# Substitutions in a minibinder against ribonuclease P protein

The target is the protein component of ribonuclease P from Peptoniphilaceae.

Target sequence: MQEEEKVEKYFQRKLNIKDCYLKKNRDFQRVYSKKRTDGNKTFTLFYKKNGLDYKRVGFVITKKVAKAVWRNKIKRRLREIYRANFDVLKDGYDYVFVVKNQAIELEYKDLEKSFLHLAKRFEKNGKNSKVVN

Starting binder: MSLKEKINELWDKTEGMSPKEIMEEALKFVKENNLPSDKVESVQYVDENGNEDFSREAAFIALWLSAFGKPPPMFEYFYGDDDEEEEQ

Predicted starting complex, target first:
């Protein structure tokens, strides 16, 4: 293995998962590219190349539909699911998961299955996924 | 009525509509209000059956971006273990 690849992997090991989240409203806006979406019954996924060696994820849930208790429950579950399945999403992209109302009623294992379905479909279809228009 | 109030009314009107109906309402809205349509037109995805679909949440993100250049304030954005920053 080349020393340069070891150095790159070493720097990746220094990244905290906290660095792998979108944090600024501007970053969410950048990801809302008009041609980079995917989805399933639980989520709409926006994504965009970010020019970094790592991935970043952000989540969006509407305040109009769910009480704060339900929103906090979903937030905790999604953070746990992302952390537990960190390697499923490709590095080098920013992702925004827009949570659909149906997610509020799912059990944890079904929410995780739906996240994985979309993440694996994106990874698998990265060669064949085209930006429409 | 302000553009913000019109969008809030459209959000309420579209509750329970099919994805196709929501798309039609969003496209009608941008046309009637002389807003760019390209962001609304670009919010598409392929569902688990291979059909193109359109979500109400994504449509309203697109509407707000078209109207104001920023995401809707009615959506909560969250990340990481920094729950303290949201102050909810």
């Amino acid at each position: 293995m080349q020393e340069e690849e070891k150095v790159e992997k070493y720097f990746q090991r220094k990244l905290n998962i906290k660095d792998c989240y979108l944090k600024k409203n501007r970053d969410f806006q950048r990801v809302y590219s008009k041609k980079r979406t995917d989805g399933n019954k639980t989520f709409t996924l926006f994504y965009k190349k970010n020019g970094l060696d790592y991935k970043r994820v952000g989540f969006v849930i509407t305040k109009k539909v769910a009480k704060a208790v339900w929103r906090n429950k979903i937030k905790r579950r999604l953070r746990e699911i992302y952390r537990a399945n960190f390697d499923v999403l490709k590095d080098g992209y920013d992702y925004v998961f827009v949570v659909k109302n149906q997610a509020i009623e799912l059990e944890y294992k079904d929410l995780e299955k739906s996240f994985l379905h979309l993440a694996k479909r994106f990874e698998k279809n990265g060669k064949n996924s085209k930006v429409v228009n | 009525m302000s553009l913000k109030e019109k969008i809030n009314e459209l959000w309420d009107k579209t509750e329970g509509m099919s994805p196709k109906e929501i798309m039609e309402e969003a496209l009608k809205f941008v046309k009637e209000n002389n807003l760019p349509s390209d962001k609304v037109e670009s919010v598409q995805y392929v569902d688990e059956n291979g059909n193109e679909d359109f979500s109400r949440e994504a449509a309203f993100i697109a509407l707000w971006l078209s109207a104001f250049g920023k995401p809707p304030p009615m959506f909560e954005y969250f990340y990481g273990d920094d729950d303290e920053e949201e102050e909810q």

All structures and binding effects described here are computed, not measured at the bench.

1. The p.Asn8Asp, p.Glu76Lys variant is built from the starting binder, our first parent, and is predicted to bind about equally well. Neither settles into a reliable pose, so we cannot assign contacts. The parent stays.

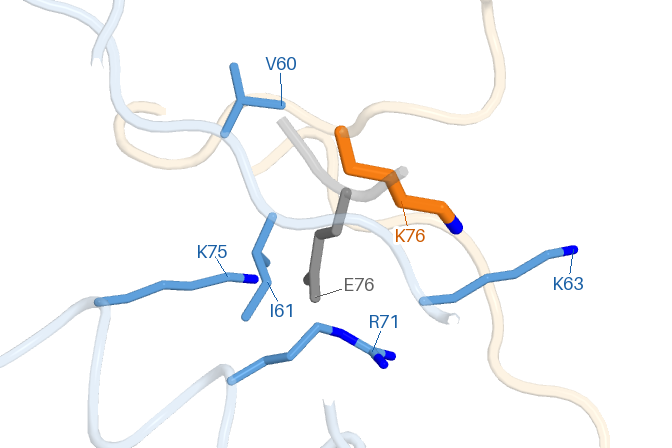
Binder substitution p.Glu76Lys with target Ile61, Lys63 and Arg71; close-ups show the old side chain gray, the new one orange and target residues blue. These views use one predicted model apiece and draw its polar contacts as dashes; only those that persist from model to model count as bonds in the text.

2. With p.Tyr45Lys and p.Phe78Leu, the predicted hold on the target loosens. Both remove aromatic rings from binder strands, but without a trustworthy pose the loss has no structural explanation.

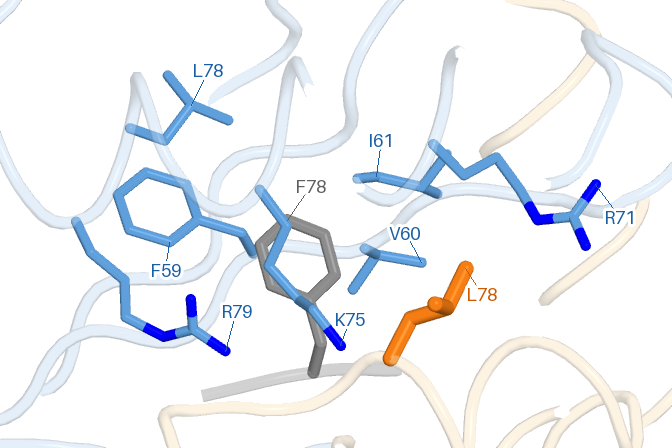
Binder p.Phe78Leu with target Phe59, Ile61 and Lys75.

3. By the model's reckoning, the p.Trp11Phe, p.Tyr45Glu variant binds about as well as the parent. A smaller ring in the binder's first helix and an acid in its first strand leave the pose unresolved, and neither is kept.

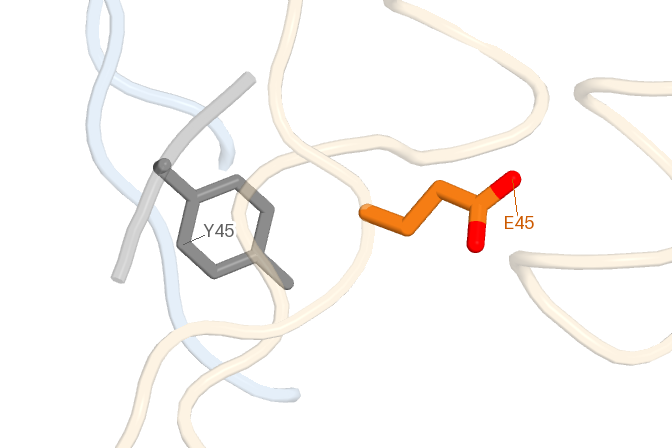
Binder p.Tyr45Glu, old binder overlaid on the new pose, with no target residue close enough to draw.

4. With p.Asp38Thr and p.Phe75Met in place, the binder is expected to bind much the same. One removes a loop charge and the other makes a strand side chain more flexible. Placement remains uncertain, and the parent stands.

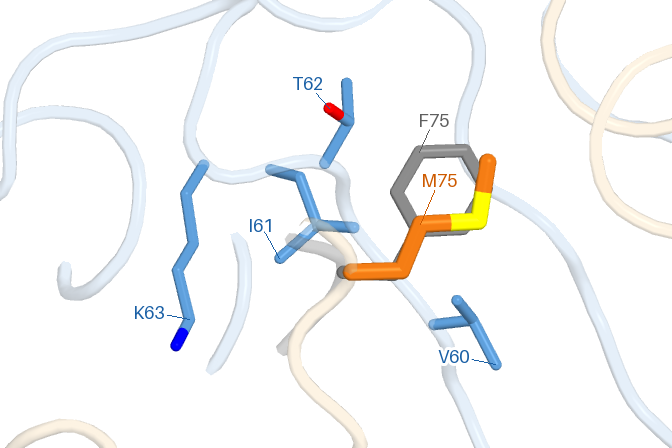
Binder p.Phe75Met with target Val60, Ile61 and Thr62.

5. Set against the parent, the p.Glu57Asn, p.Phe75Glu variant is predicted to bind more weakly. The binder loses an acid from its third helix and gains one in its third strand, with no dependable contacts to explain the result.

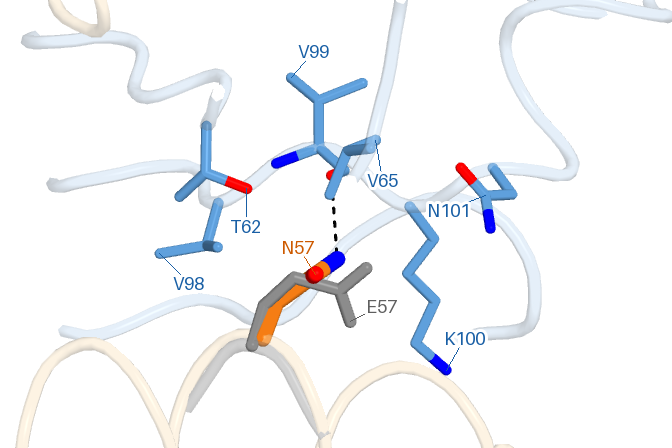
Binder p.Glu57Asn with target Val98, Lys100 and Asn101.

6. Once p.Ala62Met and p.Glu76Val are in the sequence, predicted affinity rises, and this variant becomes the parent. A defined pose now emerges. Binder Met62 lies against target Tyr32 and Phe46, while binder Val76 pairs its backbone with target Ile61 and touches Lys63 and Arg71. Methionine offers nonpolar reach and valine favors strands, so either or both could be responsible.

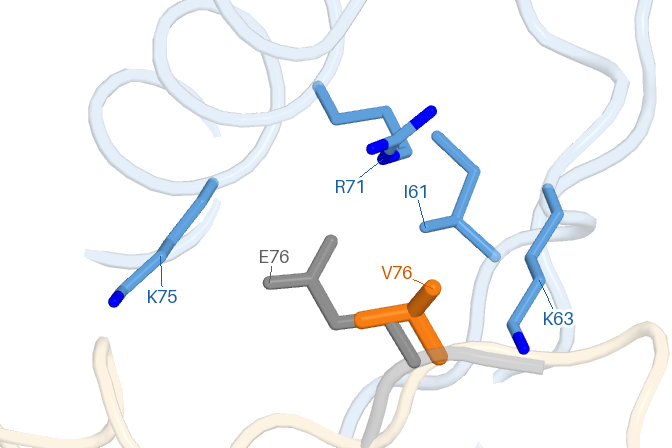
Binder p.Glu76Val with target Ile61, Lys63 and Arg71.

7. The p.Phe78Ile variant, built from that parent, is the stronger binder in the prediction and is carried forward. Like the ring it replaces, isoleucine contacts target Phe59 and Lys75 and keeps the backbone hydrogen bond to Phe59, though packing on Ile61 drops out in this model. Elsewhere, binder Asp53 gains a salt bridge to target Lys100. A compact, β-branched side chain may seat the paired strand better.

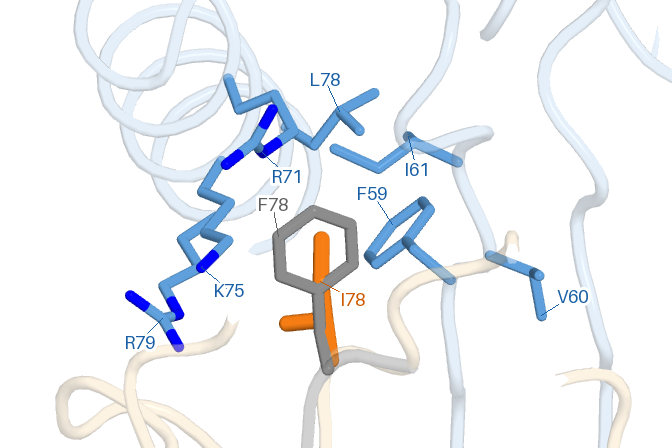
Binder p.Phe78Ile with target Phe59, Ile61 and Lys75.

8. With p.Glu57Trp, the modelled grip loosens sharply. In the parent, binder Glu57 rests against target Lys100 and Asn101 and hydrogen-bonds to the Asn101 backbone. The variant has no reliable pose, suggesting that a bulky, uncharged indole fits this polar site poorly.

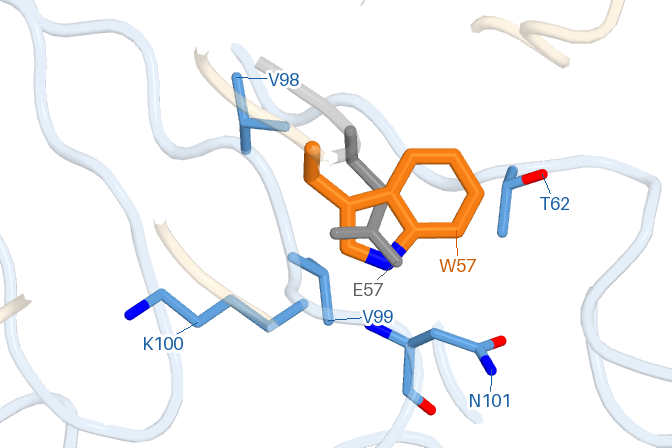
Binder p.Glu57Trp, overlaid on the earlier design's pose, with target Val98, Lys100 and Asn101.

9. The model rates p.Glu57Tyr a far weaker binder than the parent. Tyrosine packs against target Val98 and Lys100 but loses the bond to Asn101, and contacts with target Thr37 and Asp38 disappear too. Both aromatics cost heavily, so this position probably favors a slimmer acid beside the lysine. Binder Glu57 stays.

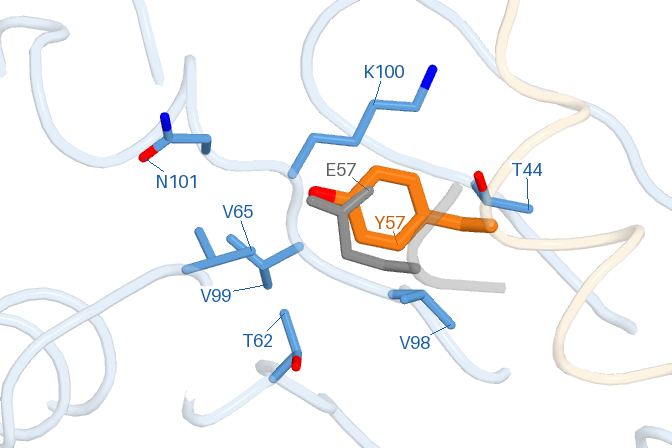
Binder p.Glu57Tyr with target Val98, Lys100 and Asn101.

10. With p.Tyr45Phe and p.Asp47Phe, the binder is expected to bind much worse. The parent's Tyr45 lies along target Thr37 to Gly39 and hydrogen-bonds to Lys100 and the Asn40 backbone. Phe45 merely grazes target Lys35, and binder position 47 loses its faint contact with target Arg121. The missing hydroxyl is a plausible cause, though the second substitution could contribute.

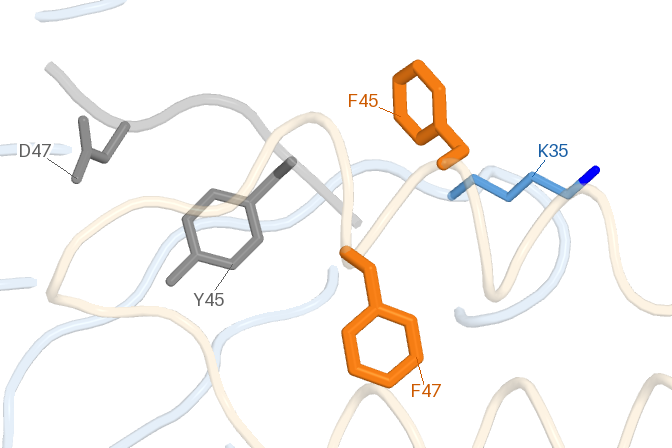
Binder p.Tyr45Phe and p.Asp47Phe, old binder overlaid on the new pose, with target Lys35.

11. Compared with the parent, the p.Lys70Glu, p.Asp81Glu variant binds more tightly in the model and takes its place. Binder residue 70 only brushes target Gln29 either way. Binder Asp81 simply rested on target Tyr21, whereas Glu81 hydrogen-bonds to it, reaches Ile17 and Lys18, and forms a salt bridge with Arg83. The extra methylene looks useful, but the charge reversal at 70 may also suit this basic target.

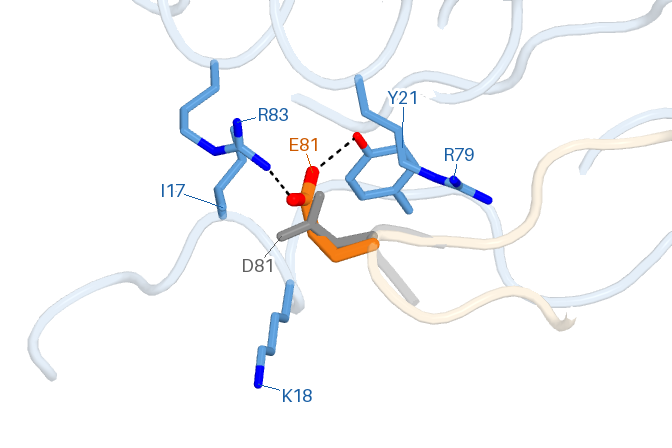
Binder p.Asp81Glu with target Ile17, Lys18, Tyr21 and Arg83.

12. Once p.Glu48His, p.Pro73Gln and p.Glu85Ala are introduced, computed affinity falls steeply. Binder His48 touches target His117 but lacks the glutamate's hydrogen bond to it. Binder Gln73 keeps the backbone bond to target Lys63, and Ala85 gives up a marginal contact with target Asn72. Losing acidic groups or proline's loop rigidity could each matter.

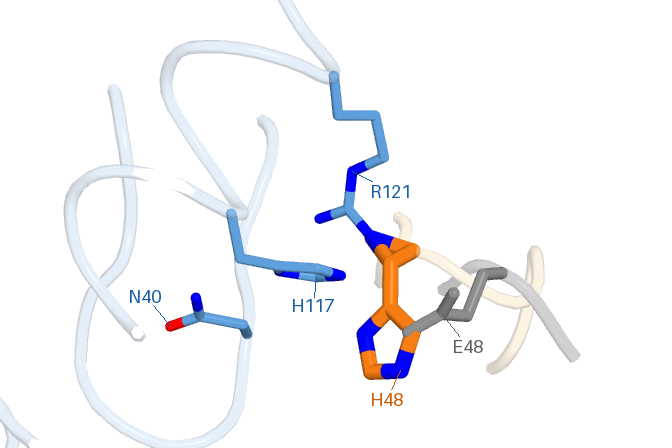
Binder p.Glu48His with target Asn40, His117 and Arg121.

13. The p.Ile78Asp, p.Glu87Asp variant is predicted to be weaker than its parent. Binder Asp78 keeps the backbone pairing and gains a salt bridge to target Arg79, but loses the packing that Ile78 makes in this parent against target Ile61 and Leu78. Binder residue 87 slips away from target Ala68. Charge may be a poor exchange for nonpolar contact here, although the tail substitution confounds that reading.

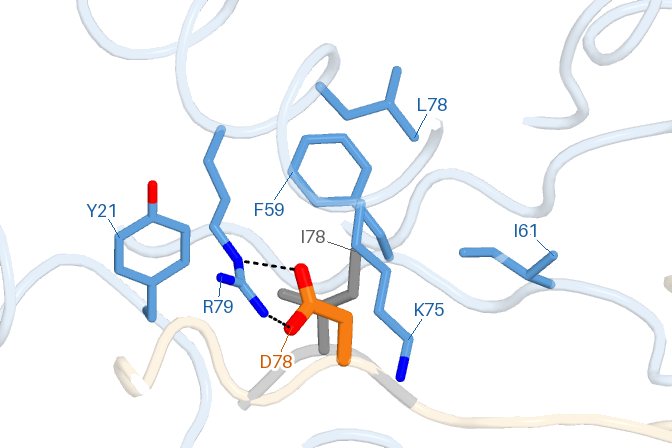
Binder p.Ile78Asp with target Phe59, Ile61, Leu78 and Arg79.

14. With p.Ala58Thr and p.Glu81Gln, the predicted hold slackens greatly, and no credible pose remains. The parent's Ala58 nestles against target Thr44, Phe46 and Val98, where threonine may not fit. Glutamine at binder position 81 cannot reproduce the salt bridge to target Arg83. Either could account for the loss.

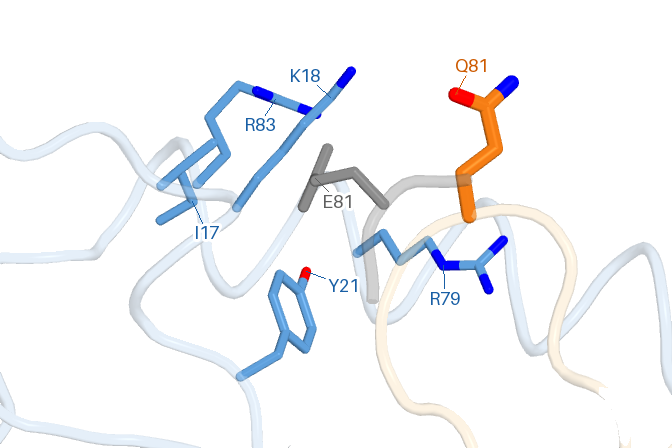
Binder p.Glu81Gln with target Lys18, Tyr21 and Arg83.

15. By the model's estimate, the p.Asp38Trp, p.Met74Tyr, p.Glu87Leu variant binds less well than the parent. Binder Trp38 only skims target Ser33 to Lys35, Tyr74 repeats methionine's contacts with target Lys63 and Lys64, and Leu87 finds no steady partner. The added bulk apparently buys little, while acidic charge is lost, as is binder Pro73's backbone bond to target Lys63.

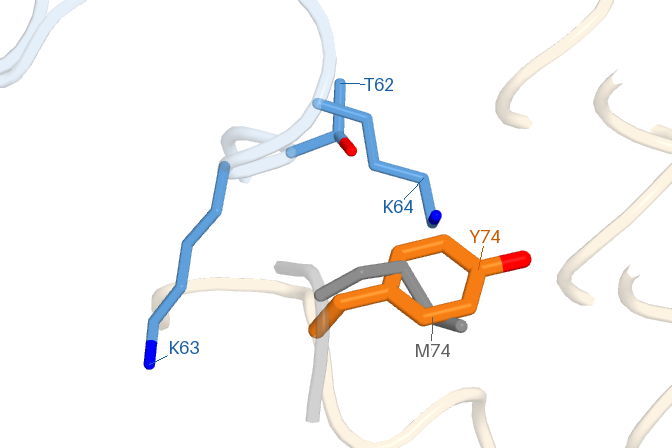
Binder p.Met74Tyr with target Thr62, Lys63 and Lys64.

16. With p.Met62Val and p.Phe75Tyr in place, binding is expected to be far poorer. Binder Val62 no longer reaches target Tyr32, and binder Tyr75 keeps target Val60 and Thr62 but loses Ile61. A short, branched residue in the helix and a hydroxyl against a largely nonpolar strand are both reasonable suspects.

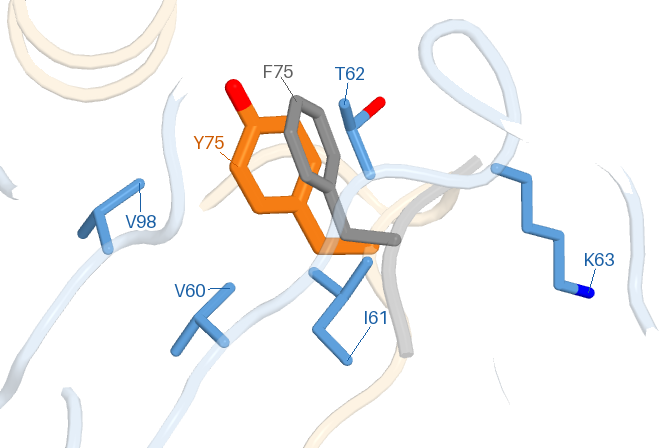
Binder p.Phe75Tyr with target Val60, Ile61 and Thr62.

17. Next to the parent, the p.Glu70Val, p.Glu86Val variant has weaker predicted binding. Binder position 70 loses its glancing contact with target Gln29, and 86 has no stable partner before or after. Direct contacts explain little, particularly as salt bridges appear elsewhere. Reduced long-range attraction to the basic target is one possibility.

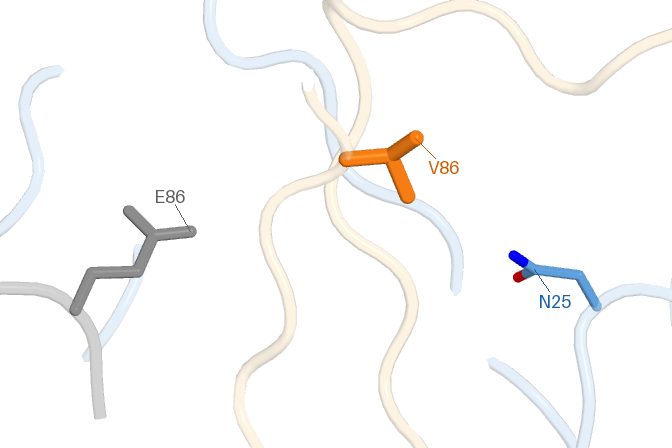
Binder p.Glu86Val, old binder overlaid on the new pose, with target Asn25.

18. Once p.Glu87Asp alone is in the sequence, predicted affinity is lower. Either acid scarcely meets target Ala68, and charge is conserved, so local contacts do not explain it, though binder Val76 loses its packing on target Lys75. This cautions against blaming p.Ile78Asp alone for the result of variant 13.

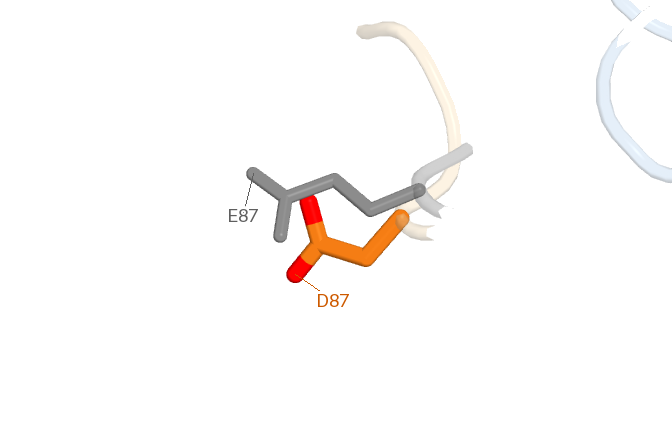
Binder p.Glu87Asp, with no target residue close enough to draw.

19. The p.Leu65Lys, p.Glu84Arg, p.Glu87Asp variant is modelled as stronger than the parent and is kept. Binder Lys65 preserves leucine's packing on target Gln29 and Tyr32 and adds hydrogen bonds to their backbones, as an amine on a long aliphatic stem can. Binder Arg84 loses a faint contact with target Lys75, and Asp87 just brushes target Asn72. Since p.Glu87Asp alone was unfavorable, Lys65 is the likeliest contributor, though it is never tested alone.

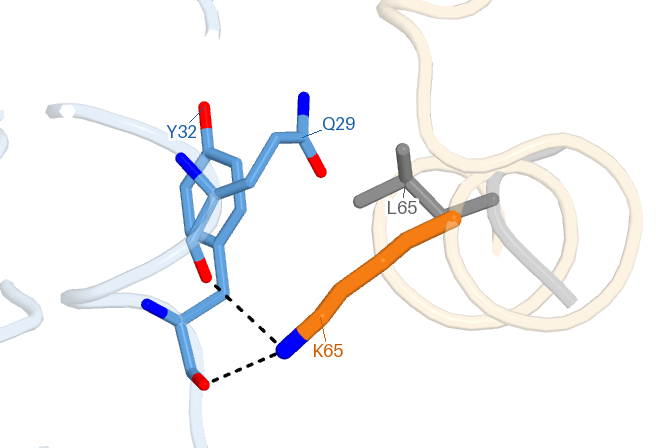
Binder p.Leu65Lys with target Gln29 and Tyr32.

Variant 19 is the best design overall, with a confidently modelled interface and far stronger predicted binding than the start. It carries p.Ala62Met, p.Leu65Lys, p.Lys70Glu, p.Glu76Val, p.Phe78Ile, p.Asp81Glu, p.Glu84Arg and p.Glu87Asp.

Final binder: MSLKEKINELWDKTEGMSPKEIMEEALKFVKENNLPSDKVESVQYVDENGNEDFSREAAFIMLWKSAFGEPPPMFVYIYGEDDREEDQ

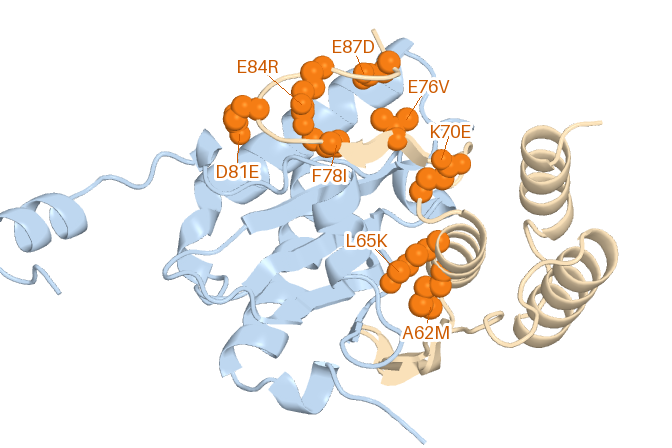
The final complex, with the target pale blue, the binder pale orange and side chains that differ from the start as orange spheres.

The predictions favor a binder that pairs its backbone with target Phe59, Ile61 and Lys63, here through binder residues 78, 76 and 74. Nonpolar, β-branched side chains suit 76 and 78, with Phe75 against target Val60 and Thr62, and Tyr77 hydrogen-bonded to target Tyr32. On the binder's third helix, they favor a small residue at 58 against target Phe46, methionine at 62, which ends up against target Ser33 and Lys34, and lysine at 65 reaching the backbone of target Gln29 and Tyr32.

Around this core, the favored side chains are polar and well placed: binder Tyr45, Asp53 and Glu57 around target Lys100, binder Glu48 near target His117, and binder Glu81 reaching target Tyr21 and Arg83. The clearest thing to avoid is an aromatic at binder position 57. Variants that remove the hydroxyl at 45, enlarge 58, shorten 62, put an acid at 78 or trade loop acids for nonpolar residues are also predicted to bind worse, though each of those changes is tested only alongside others.